Client: The target is a nuclear transport factor 2 family protein from Actinomycetes.

Target sequence: MYRMIVRRIVRSAFAALSRGELSMLDQMSVDVHHSFPSDGALGGERHTRADLAAWFHRLHRLLPGLQFQVHAIAVDGWPWDTTIGVEWTDTAVLLDGGPYTNNGAHILRMRWGKIISLHAYVHDVAVIDDALARVAATGVDEATAPPIVTAPTVVGAR

Starting binder: MISLIFAALAFGVMGKELINKKKFKKALKRIKKYLSKEDVEKRVKALKNFDVNNPEFYDDDDDEITKEEFKEIAKISLEGWEKIKKEL

Consultant: All structures and binding effects here are computed estimates, and only experiments could confirm them.

Client: What happens with F6->L and R43->F in the binder?

Consultant: The mutant comes out behind in the prediction, and its placement is uncertain. In the starting binder, F6 on helix 1 lies against target I5, R8 and I9, while R43 on helix 3 hydrogen-bonds to the backbone of target W112. Leucine offers less surface and phenylalanine cannot make that bond, so either swap could be responsible.

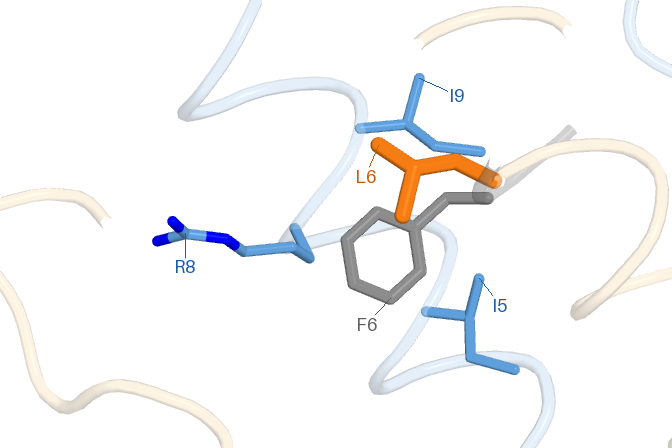
Binder F6->L beside target I5, R8 and I9, with the old side chain gray, the new one orange and target residues blue. These views use one predicted model apiece and draw its polar contacts as dashes; the discussion ignores those that don't recur across predictions.

Client: And L9->R with F11->Y, both on helix 1?

Consultant: This pair is inferior by the score, with no dependable binding arrangement. Binder L9 only grazes target I5, and binder F11 rests against target W112. Both swaps add polarity beside hydrophobic groups, which may be the cost.

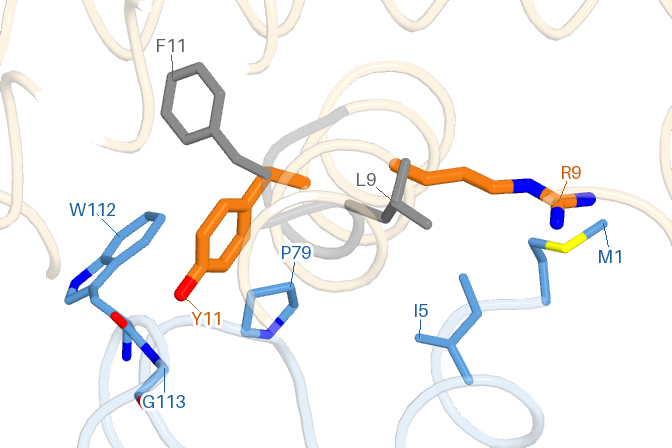
Binder L9->R and F11->Y with target I5, P79 and W112.

Client: What about V13->Y on the same helix?

Consultant: It is about level in the prediction, so the start remains the running best. Binder V13 touches target Y2, and tyrosine extends that to M1 and W78. Meanwhile binder I2 loses target S12, perhaps cancelling the gain.

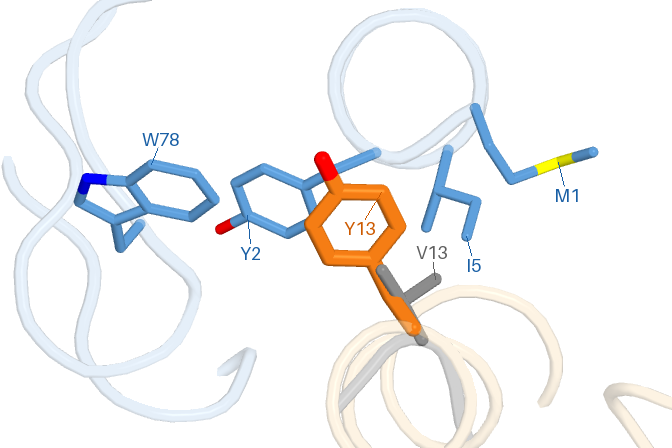
Binder V13->Y near target M1, Y2 and W78.

Client: How does A10->L fare?

Consultant: It comes out far ahead in the prediction and becomes the running best. On binder helix 1, alanine reaches only target Y2, whereas leucine also meets I5, I9 and W112. Binder W81 gains contact with target W112 too. Alanine probably leaves a hydrophobic space underfilled, and a branched side chain buries more of it.

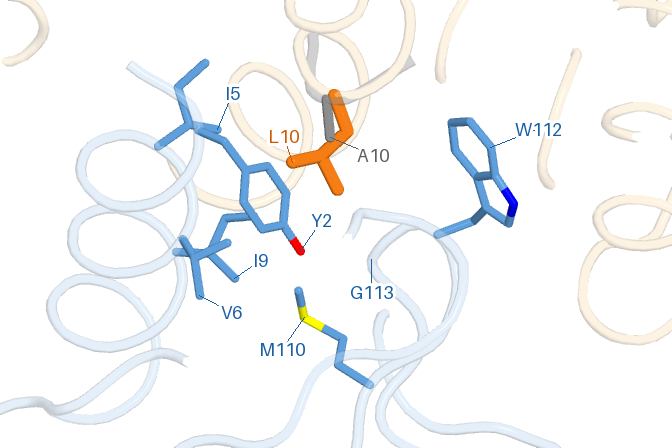
Binder A10->L among target Y2, I5, I9 and W112.

Client: From there, what do L10->M and F57->W do?

Consultant: The modelled interface deteriorates sharply, and the binder cannot be placed reliably. Flexible methionine may fit less snugly than leucine among target Y2, I5, I9 and W112. Alternatively, bulky tryptophan may disturb the binder loop where F57 makes a backbone hydrogen bond to target R8.

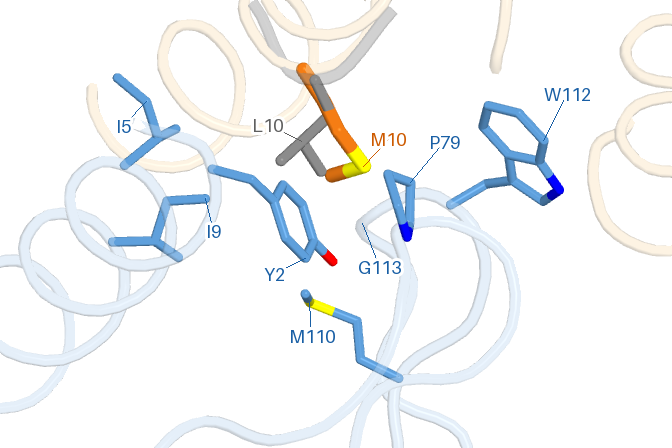
Binder L10->M with target Y2, I5, I9 and W112.

Client: Suppose F6->L is paired with F57->Y?

Consultant: That mutant is less likely to bind, by the model. Binder L6 keeps phenylalanine's partners, target I5, R8 and I9. However, the backbone hydrogen bonds from binder positions 56 and 57 to target R8 disappear, and binder V13 leaves target I5. A loosened loop is a plausible cause, though either swap might produce it.

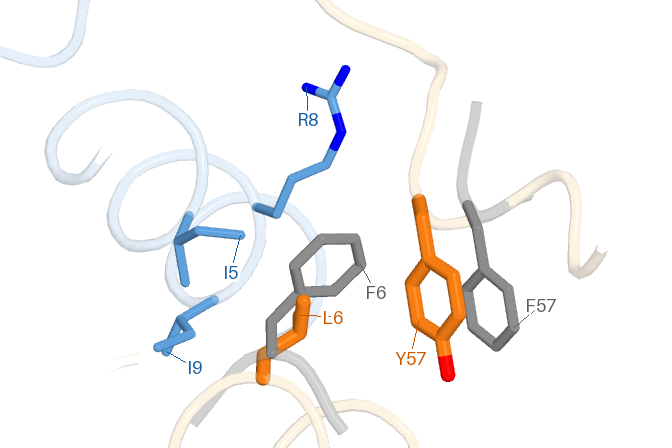
Binder F6->L and F57->Y around target I5, R8 and I9.

Client: What about two loop swaps, L35->F and D62->W?

Consultant: The score hardly moves, and neither is kept. Binder F35 adds target W112 to leucine's contact with K114. Binder W62 reaches target M4, where aspartate has no stable partner. But binder L10 and W81 both lose target W112, so the contacts seem merely redistributed.

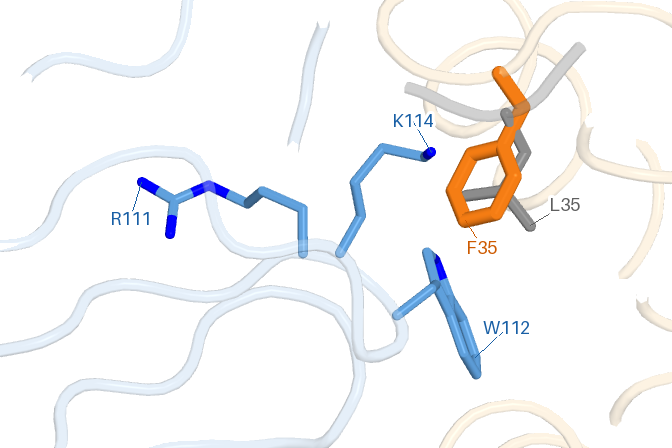
Binder L35->F beside target R111, W112 and K114.

Client: And L9->Y together with M14->I?

Consultant: They fall far behind in the prediction, leaving the binding arrangement in doubt. On binder helix 1, L9 just brushes target I5, but M14 lies across the target loop of W78, P79 and W80. Shorter, branched isoleucine may not follow that surface, although tyrosine's bulk could also be at fault.

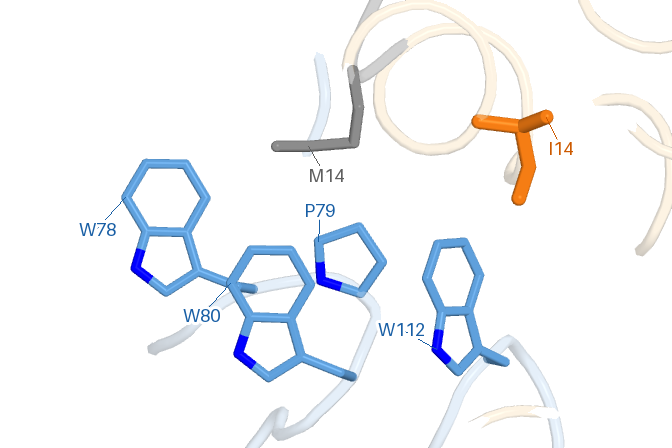
Binder M14->I, laid onto the earlier design's pose, with target W78, P79, W80 and W112.

Client: What comes of A7->D and D39->N?

Consultant: The modelled interface deteriorates, and the binder shifts. Neutral asparagine gives up the salt bridge from binder D39, on helix 3, to target K114. On helix 1, binder A7 sits lightly by target I9, Q27 and G113, while aspartate only skims Q27, with no partner for its charge. Binder F6, L10 and V13 each lose a contact. Either swap could drive this.

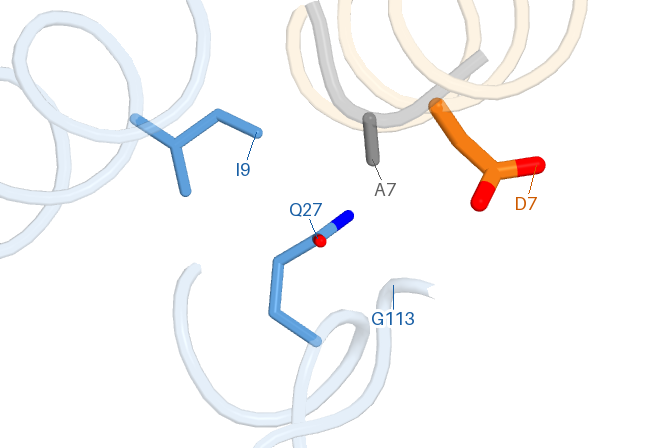
Binder A7->D near target I9, Q27 and G113.

Client: How about F6->Y alone?

Consultant: It is inferior by the score. Tyrosine still meets target I5, R8 and I9, and even hydrogen-bonds to R8, while binder E17 gains bonds to the target's first two residues. Yet binder E56 loses its backbone bond to target R8, and binder R30 and Y34 lose target W80 and I116, respectively. Accommodating the hydroxyl may cost more than it returns.

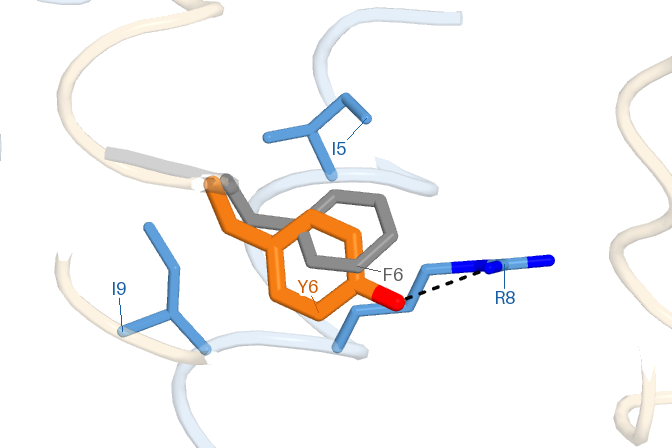
Binder F6->Y against target I5, R8 and I9.

Client: What do A27->I and R30->D do on helix 2?

Consultant: The modelled interface improves, making this the running best. Binder A27 scarcely reaches target W112, whereas isoleucine sits against it. Binder position 30 trades arginine's contact with target W80 for a hydrogen bond from aspartate to W112, and binder W81 loses W112. Tryptophan offers both a hydrophobic face and an NH donor, so the swaps look complementary, but their contributions cannot be separated.

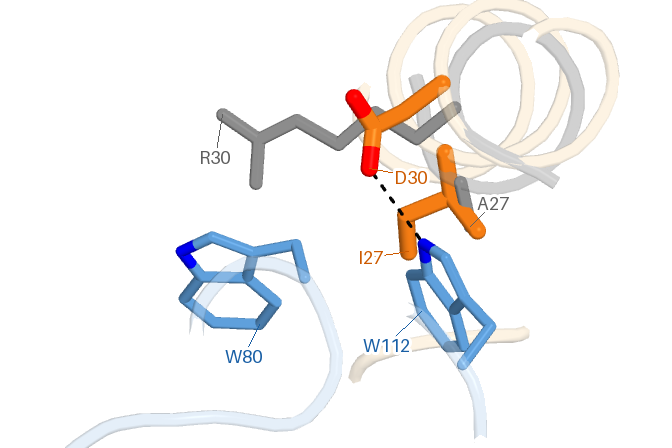
Binder A27->I and R30->D with target W80 and W112.

Client: And L10->V on that background?

Consultant: It is more likely to bind, by the model, and is carried forward. Valine keeps target Y2 and W112, drops I5 and I9, and adds G113. Binder L18 gains target W112, while binder I2 and S3 lose contacts around target S12 and Q27. A compact branched group may seat the helix better, though the contacts alone don't explain the gain.

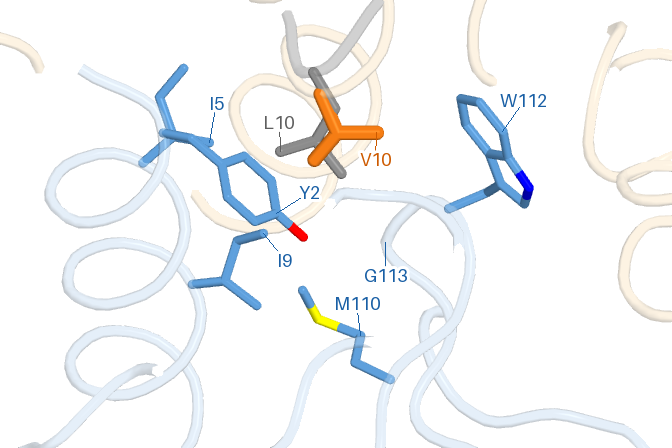
Binder L10->V among target Y2, I5, I9, W112 and G113.

Client: What about F6->I with I31->W?

Consultant: This mutant is much less likely to bind, by the model. Binder I6 holds target I5 and I9 but loses R8. On helix 2, binder W31 touches target W112 just as isoleucine does. Around them, binder V10, M14 and L18 lose target Y2, W78 and W112, respectively, despite new contacts with target P79 and W80. Removing one ring or crowding in another could each upset the fit.

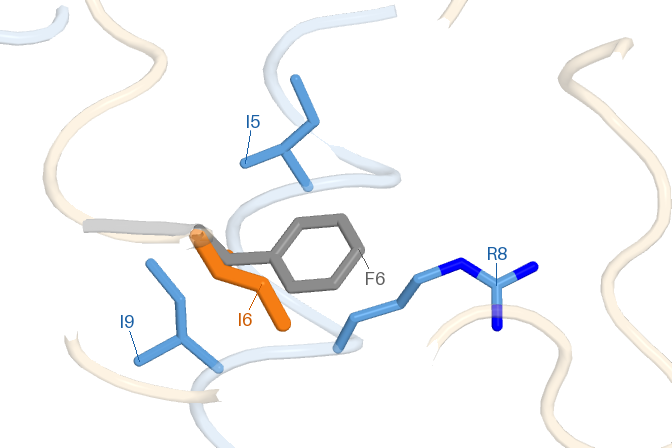
Binder F6->I beside target I5, R8 and I9.

Client: How do R43->M and D63->E compare?

Consultant: They come out behind in the prediction. Methionine cannot replace the hydrogen bond from binder R43 to the target W112 backbone. In the binder loop, E63 still touches target M4 but loses aspartate's salt bridge to R7, so keeping the charge does not preserve the geometry. Either loss could matter.

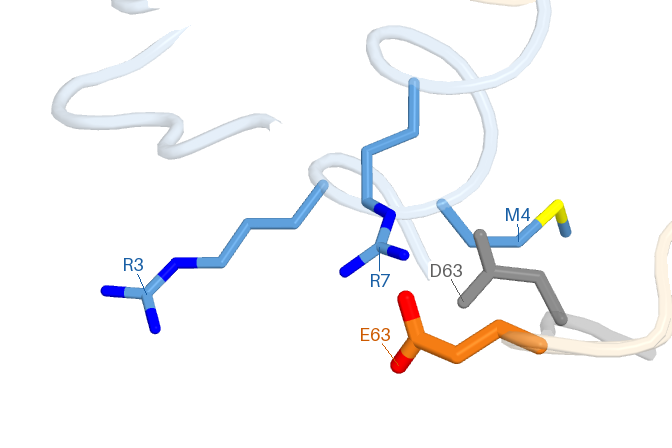
Binder D63->E near target R3, M4 and R7.

Client: And I2->W with F11->A?

Consultant: The prediction is essentially unchanged, so the running best stands. Binder I2 is only loosely near target R8 and S12, and tryptophan merely skims S12. Alanine removes binder F11's faint contact with target W112. Both helix 1 positions appear peripheral in this design.

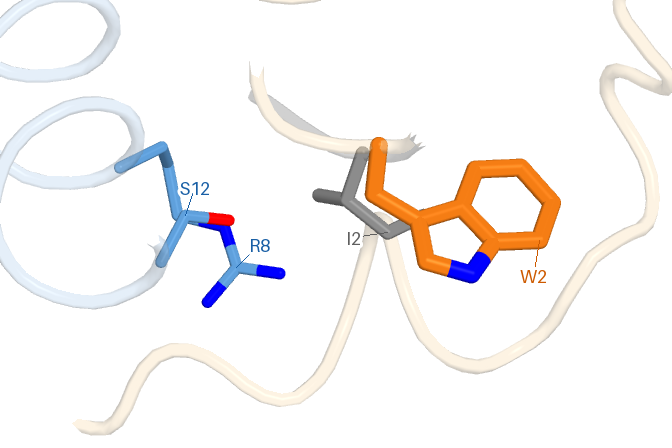
Binder I2->W with target R8 and S12.

Client: What is the effect of S3->I and R43->Y?

Consultant: The mutant is superior by the score and takes over as the running best. Binder S3 hardly engages the target, while isoleucine nestles against target S12, A13, M24 and Q27. Binder Y43 preserves the hydrogen bond to the target W112 backbone and adds one to Q27. Binder D60 loses a salt bridge to target R11. Added burial and added hydrogen bonding are both plausible contributors.

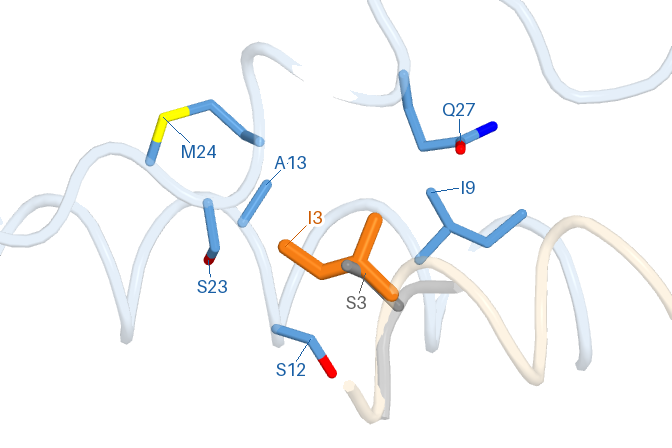
Binder S3->I among target S12, A13, M24 and Q27.

Client: What about I31->F?

Consultant: It is far inferior by the score. Both side chains touch target W112 from binder helix 2, so the contacts don't explain the drop. Since the mutant containing W31 also does badly, I suspect an aromatic ring is too bulky here.

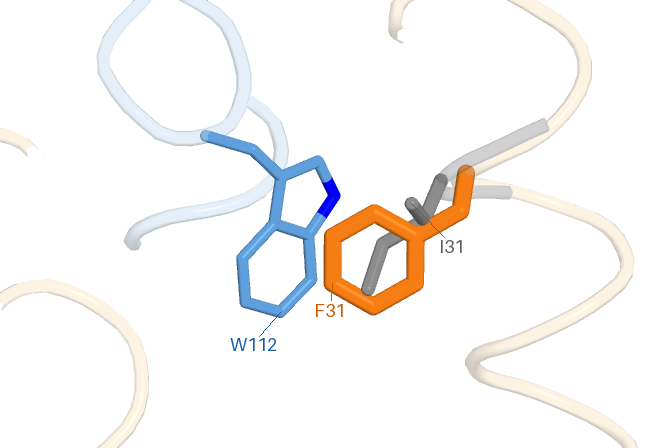
Binder I31->F against target W112.

Client: And D39->E?

Consultant: It roughly ties in the prediction and is not adopted. Glutamate retains binder D39's salt bridge to target K114, though it lies less closely against the lysine. Charge seems to matter more than length here.

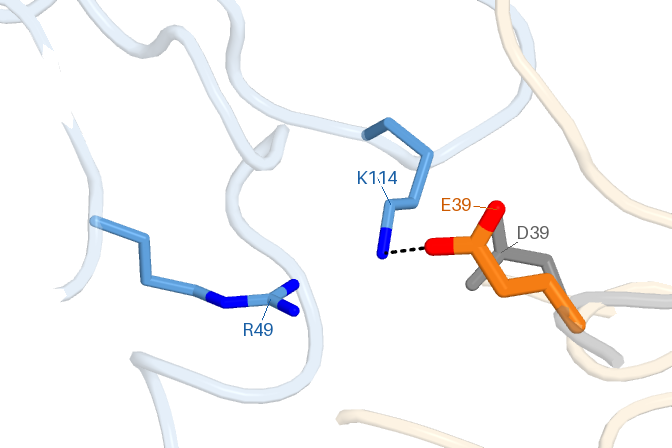
Binder D39->E with target R49 and K114.

Client: Which design is best overall?

Consultant: The one carrying S3->I, A10->V, A27->I, R30->D and R43->Y. It comes out far ahead of the start in the prediction, with a confidently modelled interface.

Final binder: MIILIFAALVFGVMGKELINKKKFKKILKDIKKYLSKEDVEKYVKALKNFDVNNPEFYDDDDDEITKEEFKEIAKISLEGWEKIKKEL

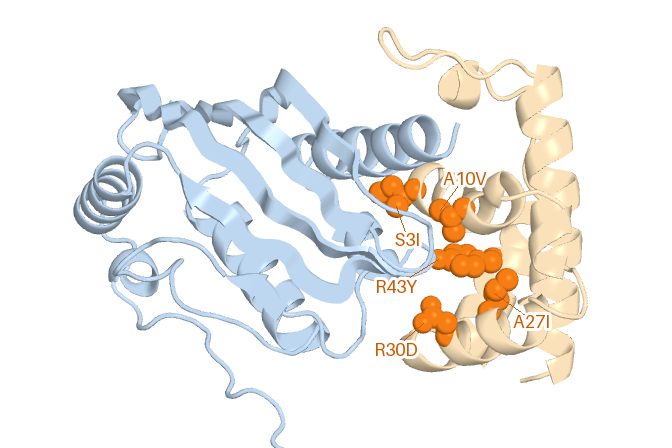
The final complex, with the target pale blue, the binder pale orange and side chains that differ from the start as orange spheres.

Client: What does this target want from a binder?

Consultant: The predictions favor a hydrophobic helix 1 along the target's first helix and neighboring loops. At binder position 10, facing target Y2 and W112, they prefer a branched side chain: valine over leucine, and leucine over alanine. The best design also has isoleucine at 3 near target M24, phenylalanine at 6 against target I5, R8 and I9, and methionine at 14 on target P79 and W80.

Target W112 is the hub. The favored arrangement surrounds it with binder I27 and I31, plus hydrogen bonds from binder D30 and Y43. Positions 3, 27, 30 and 43 change only in pairs, so their individual value is uncertain. Around this core, the predictions favor an acid at binder 39 for target K114, aspartate at binder 63 for target R7, and a binder loop at 56 and 57 whose backbone holds target R8.

They disfavor aromatic bulk at binder 31 and tyrosine at 6. More tentatively, from paired swaps, they discourage aliphatic replacements for F6, a charge at 7, and side chains at 43 that cannot hydrogen-bond. Larger rings at binder 2, 13 and 35 bring no predicted gain in the mutants tried.